Biochemist: The target is a bacterial DUF1980 domain-containing protein: MIEIPREDYGIWYIDMQEHPERYKGKVVEFVAKVMKPKAFPSKVFYPGRMAMTCCADDTSFLGYVCRSAYAPKLNAGDWVKIRAKVRYANLSVYGGEGPVLEAENIEPAEPIEELVYFN

The starting nanobody, numbered sequentially, is: QVQLVESGGGLVQPGRSLRLSCAASGYKRFILYAAWYRQAPGKQRELVASIIGFDLTNYADSVKGRFTISRDNGKNTVYLQMNSLKPEDTAVYYCNVARDTYWGQGTQVTVSS

Structure prediction before any mutation:
Amino acid sequence: MIEIPREDYGIWYIDMQEHPERYKGKVVEFVAKVMKPKAFPSKVFYPGRMAMTCCADDTSFLGYVCRSAYAPKLNAGDWVKIRAKVRYANLSVYGGEGPVLEAENIEPAEPIEELVYFN
Amino acid sequence: QVQLVESGGGLVQPGRSLRLSCAASGYKRFILYAAWYRQAPGKQRELVASIIGFDLTNYADSVKGRFTISRDNGKNTVYLQMNSLKPEDTAVYYCNVARDTYWGQGTQVTVSS
């Protein structure tokens, strides 16, 4: 199991897509904020974190698609700790191949106040 | 085999616009990270713009408000919209995908009267 410290979310987020060989079939554990885009199926949600760059006023929500039978019981804005198996699939929401998280466990977590920061 | 092919460069007058394109042939994953760099003769290559995810962008101070980086993962293509061009923007522009991993060969942009 790969445990993702809160300060490493940004590095991990990029690494997941740029080095799938390190994660494919592995289990990751991380804390994230729940988003639930209306277009997503009921058993799919979008866990992520808000991020910014050092030189921009813009922020963005950085997440990956996550599948769970528990997703209908989650509310947008919830903070959770997720343990999920990583696989890769071509999804229309990505416009290509990207990570798909298959949740094994979801539990409440404390909000993370700081934004993900990219150097 | 991944190949980045830039297009859209050329000679233009100051104040005009150009749109650069970078097609990432053979790159199967969605483009998470992309950037444009430029290099003028006798100068070091510098970051012009970068994008992470859907819309997390960063720009060099010299181009803020004039240039816009974007991408279309459905077409595996990264763009740089360059407005209000100045002679100081004259350089070879390079596309980068996957944080220094894949580079294009460059496209010349020349801004002069």

Structural biologist: All the structures and outcomes here are model predictions rather than experimental measurements.

Biochemist: What happens with I52V and N58Q, both in the nanobody's CDR2?

Structural biologist: The modelled interface deteriorates sharply. Ile52 rests against the target's Phe118, whereas the shorter valine meets its Ile14 instead. Gln58 keeps asparagine's contact with target Thr53. Losing the aromatic partner may matter, but the mutations aren't tested separately. The starting design remains the running best.

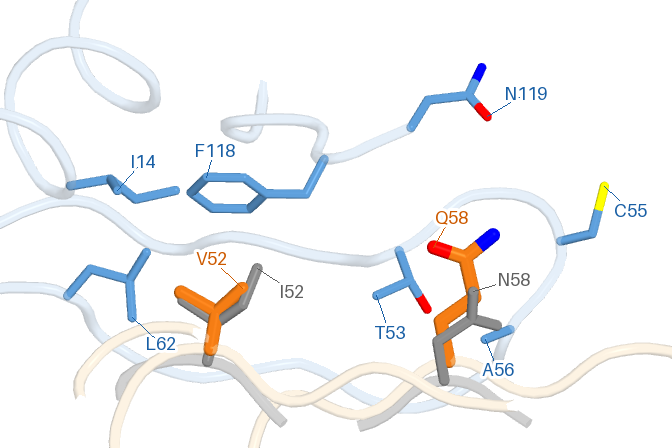
I52V and N58Q near target Ile14, Thr53 and Phe118, with old side chains gray, new ones orange and target residues blue. Each close-up shows one of several predicted models, with close polar atoms joined by dashes; some don't hold up in repeat predictions, and the text doesn't count them.

Biochemist: And Y33F in CDR1, with D55S in CDR2?

Structural biologist: This pair is computed to be favorable and enters the running best. Position 33 only grazes target Glu18, before and after. Asp55 hydrogen-bonds to target Ser60, while serine just brushes Asp58, Thr59 and Ser60. Removing a negative charge near the target's Asp58 might help, though neither mutation can take the credit alone.

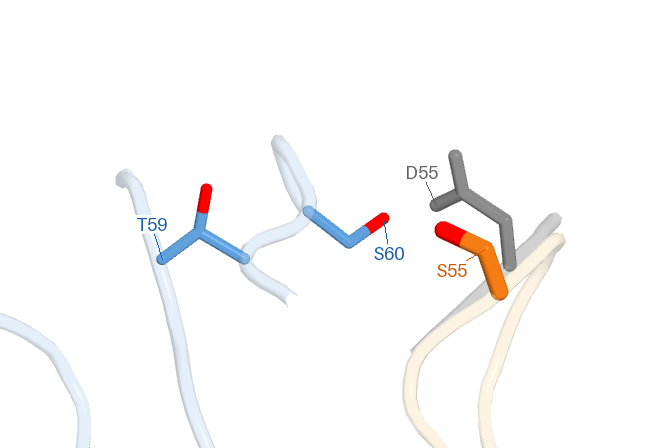
D55S beside target Thr59 and Ser60.

Biochemist: How does R29K fare in CDR1?

Structural biologist: It is far less likely to bind, by the model, and is discarded. Arg29 hydrogen-bonds to the backbone of target Gln17 and lies against Gln17 and Pro20. Lysine keeps the charge but yields no reliable pose, suggesting that arginine's reach and flat guanidinium group matter.

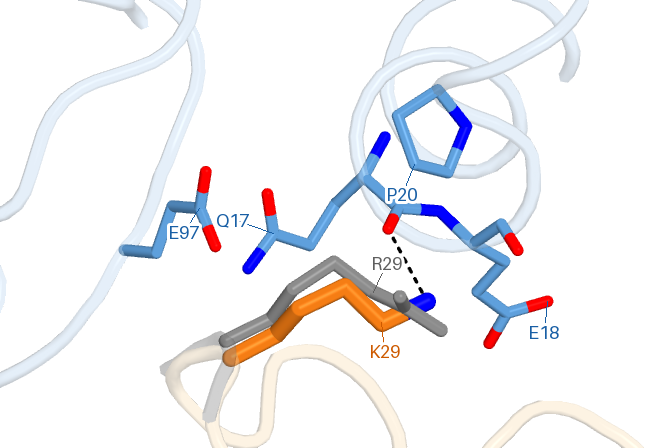
R29K with target Gln17, Glu18, Pro20 and Glu97.

Biochemist: What about I52A in CDR2?

Structural biologist: That is predicted to diminish binding greatly, so isoleucine stays. The model cannot place this mutant with confidence. Alanine is probably too short to preserve the hydrophobic contact with target Phe118.

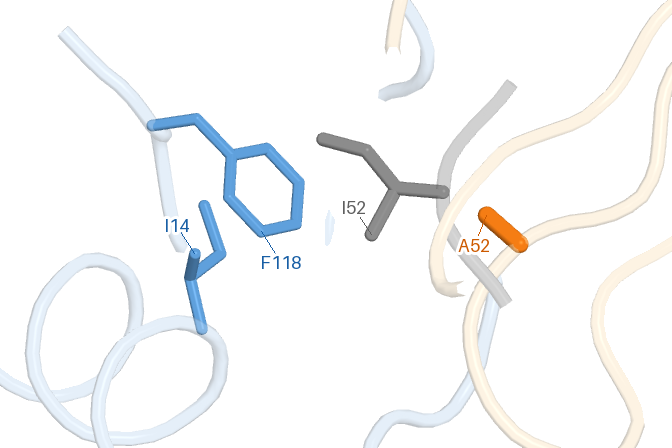
I52A with target Ile14 and Phe118.

Biochemist: What does L32P do in CDR1?

Structural biologist: The modelled interface deteriorates badly, and the running best stands. Leu32 nestles against Tyr13, Ile14 and Gln17 on a target helix. Proline, which leaves the pose uncertain, plausibly shrinks that contact and constrains the loop's backbone.

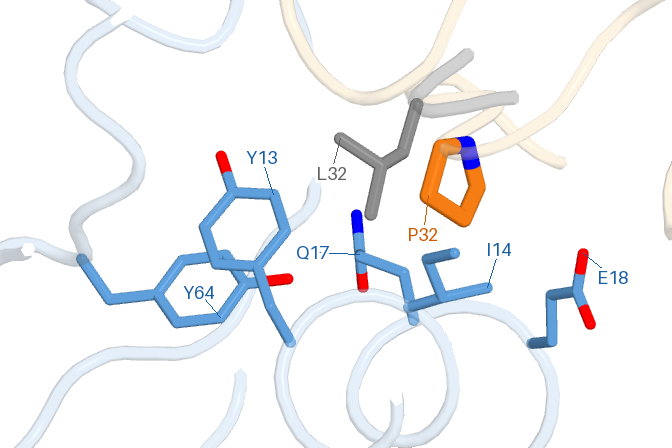
L32P with target Tyr13, Ile14 and Gln17.

Biochemist: Take Y27R in CDR1 together with R99Y in CDR3.

Structural biologist: The combination is computed to be strongly unfavorable and is dropped. Tyr27 only skims target Gln17, but Arg99 sits against target Ile14 and Glu18, engaging Glu18 through a salt bridge and a backbone hydrogen bond. No dependable pose emerges. Tyrosine may suit that site poorly, although Y27R could also be responsible.

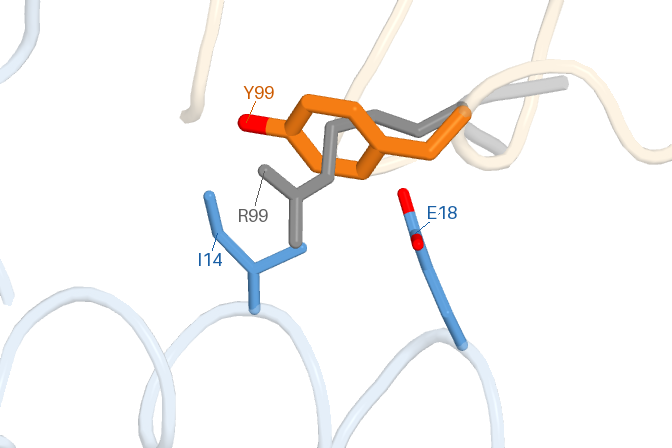
R99Y overlaid on the earlier pose, with target Ile14 and Glu18.

Biochemist: And A98R, also in CDR3?

Structural biologist: By the model, this mutant is much less likely to bind, so alanine remains. Ala98 tucks against target Glu18. Arginine offers a complementary charge, yet gives no trustworthy placement; perhaps there is too little room.

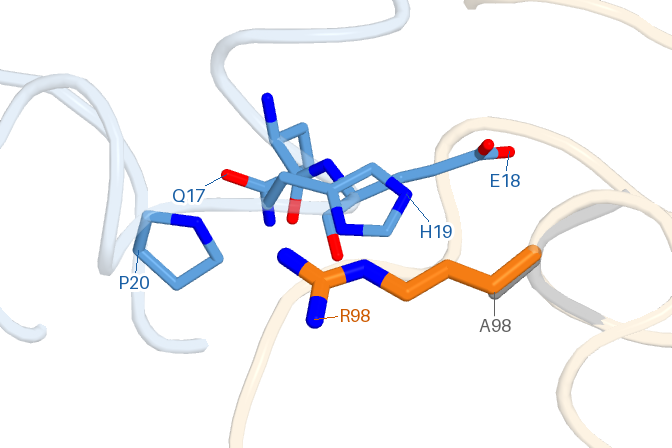
A98R overlaid on the earlier pose, with target Gln17, Glu18, His19 and Pro20.

Biochemist: What if L32P comes with N58K in CDR2?

Structural biologist: The pair is predicted to diminish binding severely and is set aside. Leu32 is again taken from the target helix, while Asn58 has only glancing contacts with target Thr53, Cys55 and Asn119. Proline alone already unsettles the pose, so the same uncertainty here says little about lysine.

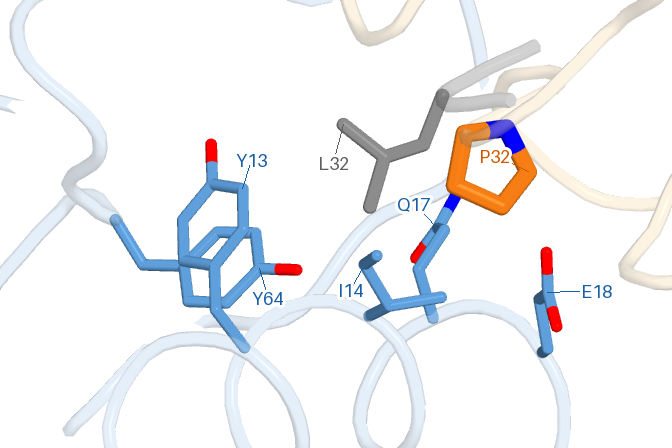
L32P overlaid on the earlier pose, with target Tyr13, Ile14 and Gln17.

Biochemist: How about L56T in CDR2?

Structural biologist: It is computed to be highly unfavorable, and leucine is retained. Leu56 fills a largely hydrophobic patch formed by the target's Ala51, Met52, Thr53, Ser60 and Phe118. Threonine, with no convincing pose, is presumably too short and polar to fill it.

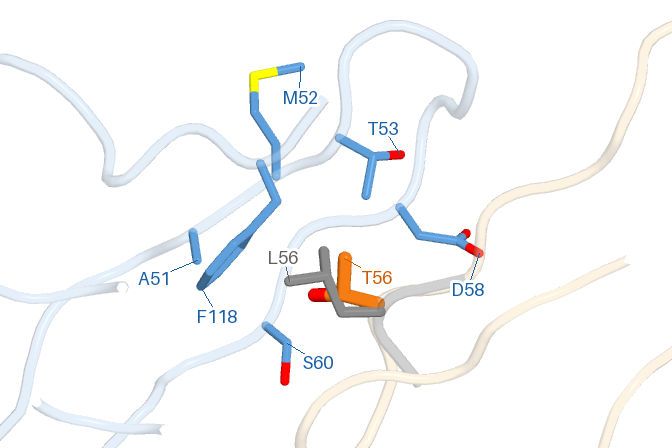
L56T overlaid on the earlier pose, with target Ala51, Met52, Thr53, Ser60 and Phe118.

Biochemist: What comes of S55Q next door?

Structural biologist: The modelled interface is about as good as before, and the running best keeps serine. Glutamine replaces light contacts with target Asp58, Thr59 and Ser60 by a hydrogen bond to Thr59's backbone. A bond at this seemingly peripheral site may merely replace one to water.

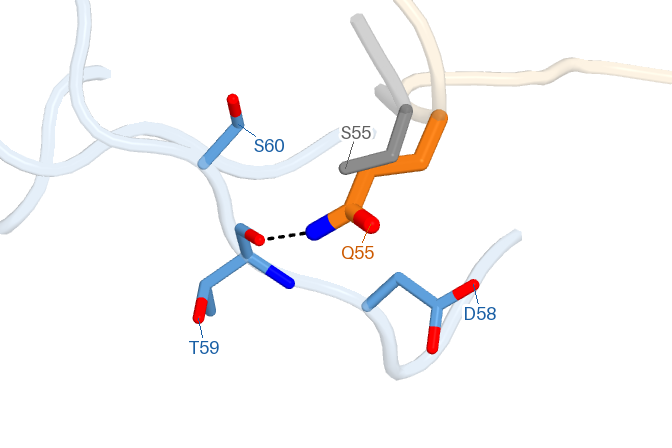
S55Q with target Asp58, Thr59 and Ser60.

Biochemist: And R99H in CDR3?

Structural biologist: This is predicted to boost binding and joins the running best. Histidine preserves the packing against target Ile14 and Glu18 and the backbone hydrogen bond to Glu18, while exchanging the salt bridge for a hydrogen bond. Elsewhere, the nanobody's Arg29 gains a hydrogen bond to Glu18's backbone, and its Phe30 loses contact with target Gly96. The compact ring may let the loops settle better against the helix.

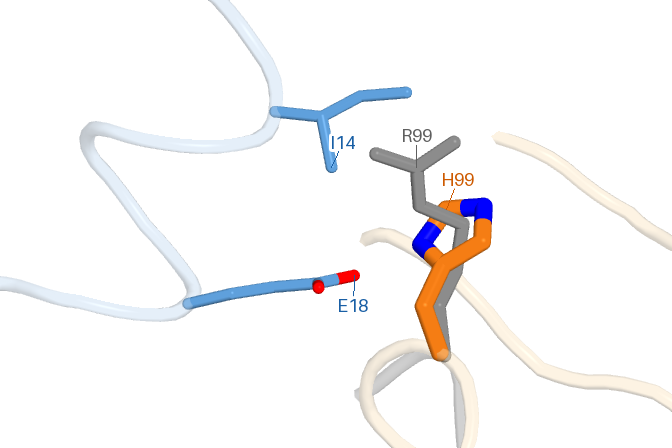
R99H with target Ile14 and Glu18.

Biochemist: What about R29G with F30W in CDR1?

Structural biologist: The modelled interface deteriorates drastically, and neither is kept. Arg29 bonds to the backbone of target Gln17 and Glu18. Phe30 packs against target Gln17, Tyr64, Tyr94 and Gly98, and its backbone bonds to Gln17 and Glu97. The mutant's position is unresolved. Glycine removes arginine's bonds and tryptophan may crowd the site, but their effects can't be separated.

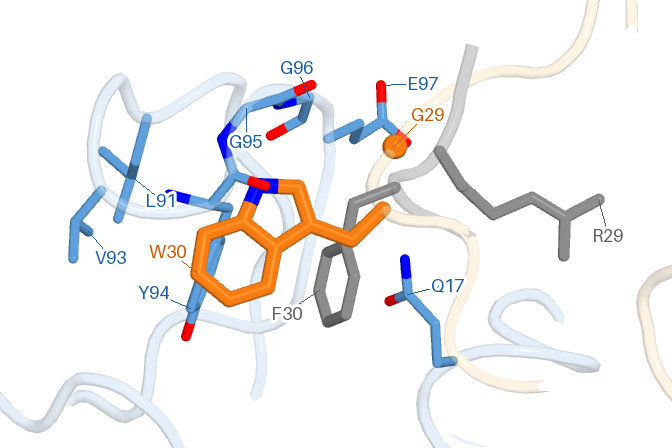
R29G and F30W overlaid on the earlier pose, with target Gln17, Tyr94 and Glu97.

Biochemist: And Y27N with R29K in that loop?

Structural biologist: Together they are far less likely to bind, by the model, so the running best holds. Tyr27 hardly meets target Gln17, whereas Arg29 grips the helix and touches target Glu97. No credible pose appears, as with R29K alone, so losing arginine could explain it.

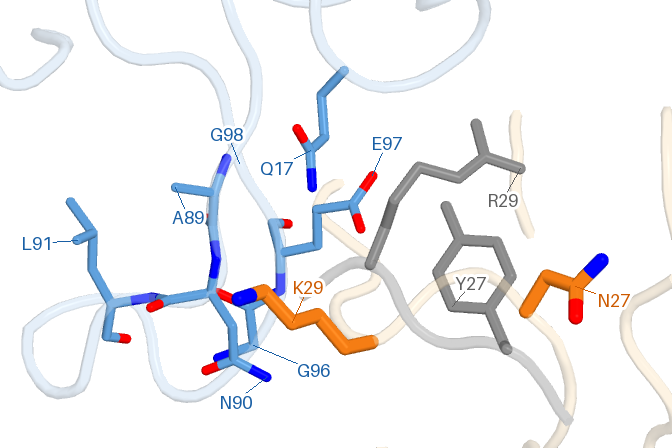
Y27N and R29K overlaid on the earlier pose, with target Gln17, Gly96 and Glu97.

Biochemist: How does A98K do in CDR3?

Structural biologist: It is predicted to diminish binding markedly and isn't adopted. Alanine's close fit against target Glu18 gives way to an uncertain pose. As with arginine, a long side chain seems to cost more than opposite charges repay.

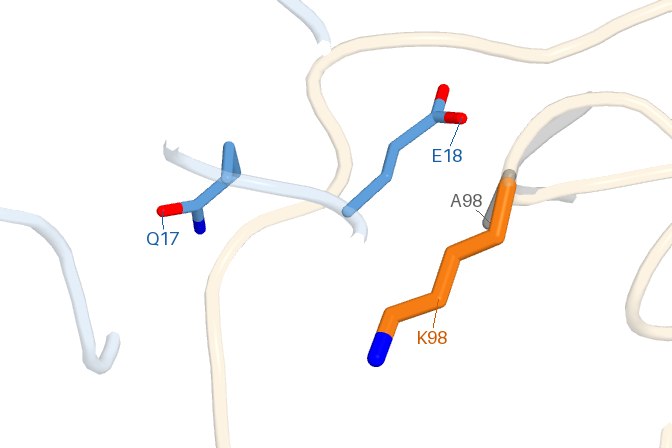
A98K overlaid on the earlier pose, with target Gln17 and Glu18.

Biochemist: And A98N?

Structural biologist: That is computed to be very unfavorable too, leaving alanine against target Glu18. Asparagine is shorter and neutral but also lacks a reliable pose, which points to limited space rather than charge.

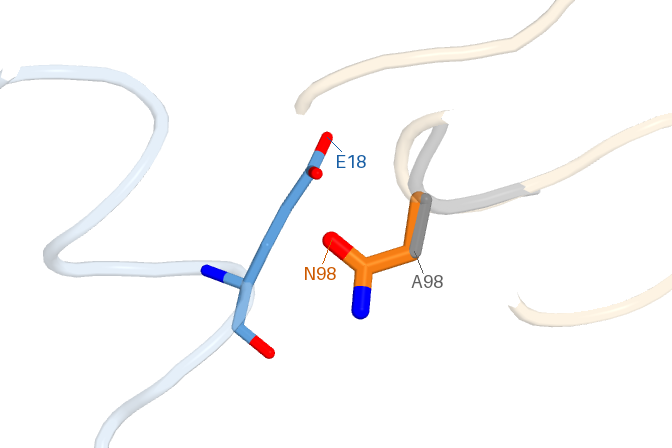
A98N overlaid on the earlier pose, with target Glu18.

Biochemist: What happens with F30Q in CDR1 and I52Y in CDR2?

Structural biologist: The modelled interface deteriorates steeply, and both are rejected. Glutamine removes the ring packed against target Tyr64 and Tyr94, while tyrosine adds bulk where isoleucine meets target Phe118. Either could account for the doubtful pose.

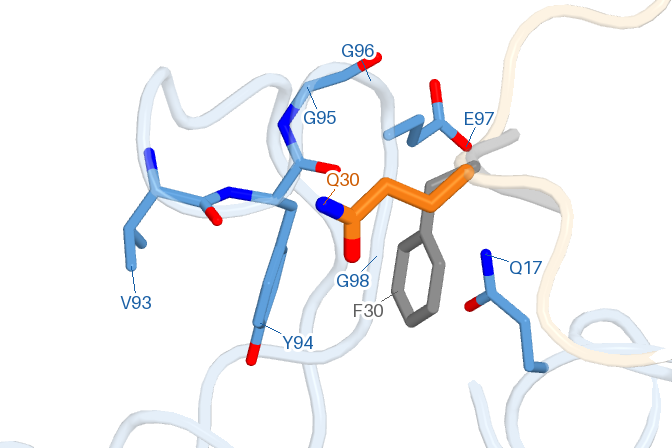
F30Q overlaid on the earlier pose, with target Gln17, Tyr94 and Glu97.

Biochemist: Which design is best overall?

Structural biologist: The one carrying Y33F, D55S and R99H. By the model, it is far more likely to bind than the start, and its interface is confidently predicted. Its sequence is: QVQLVESGGGLVQPGRSLRLSCAASGYKRFILFAAWYRQAPGKQRELVASIIGFSLTNYADSVKGRFTISRDNGKNTVYLQMNSLKPEDTAVYYCNVAHDTYWGQGTQVTVSS

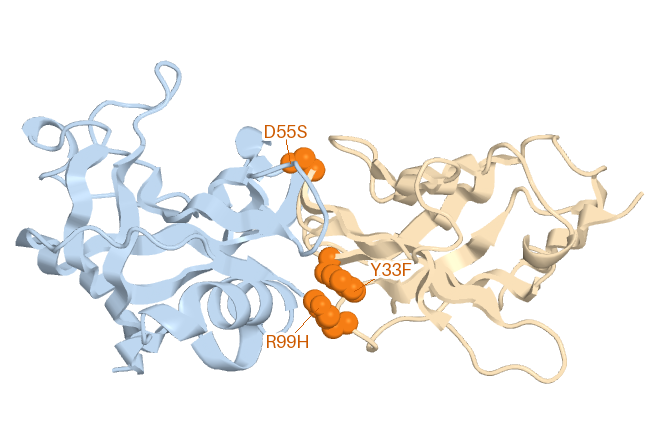
The final complex, with the target pale blue, the nanobody pale orange and side chains that differ from the start as orange spheres.

Biochemist: So what does this target want from a binder?

Structural biologist: Along the target's Tyr13 to Pro20 stretch, the predictions favor Arg29 for backbone hydrogen bonds, Leu32 for hydrophobic packing, and small Ala98 with hydrogen-bonding His99 against Glu18. The nanobody's Phe30 supplies a ring near target Tyr64 and Tyr94, though it is never changed alone, and the backbone of Lys28 and Phe30 pairs with target Glu97.

Around target Phe118, they favor aliphatic Ile52 and Leu56, with Thr57 and Asn58 hydrogen-bonding to target Thr53 and Asn119, respectively. Position 55 accepts neutral serine or glutamine.

The predictions argue against lysine at 29, proline at 32, shrinking 52 or 56, and enlarging 98. Near Glu18, they appear to reward fit more than added positive charge.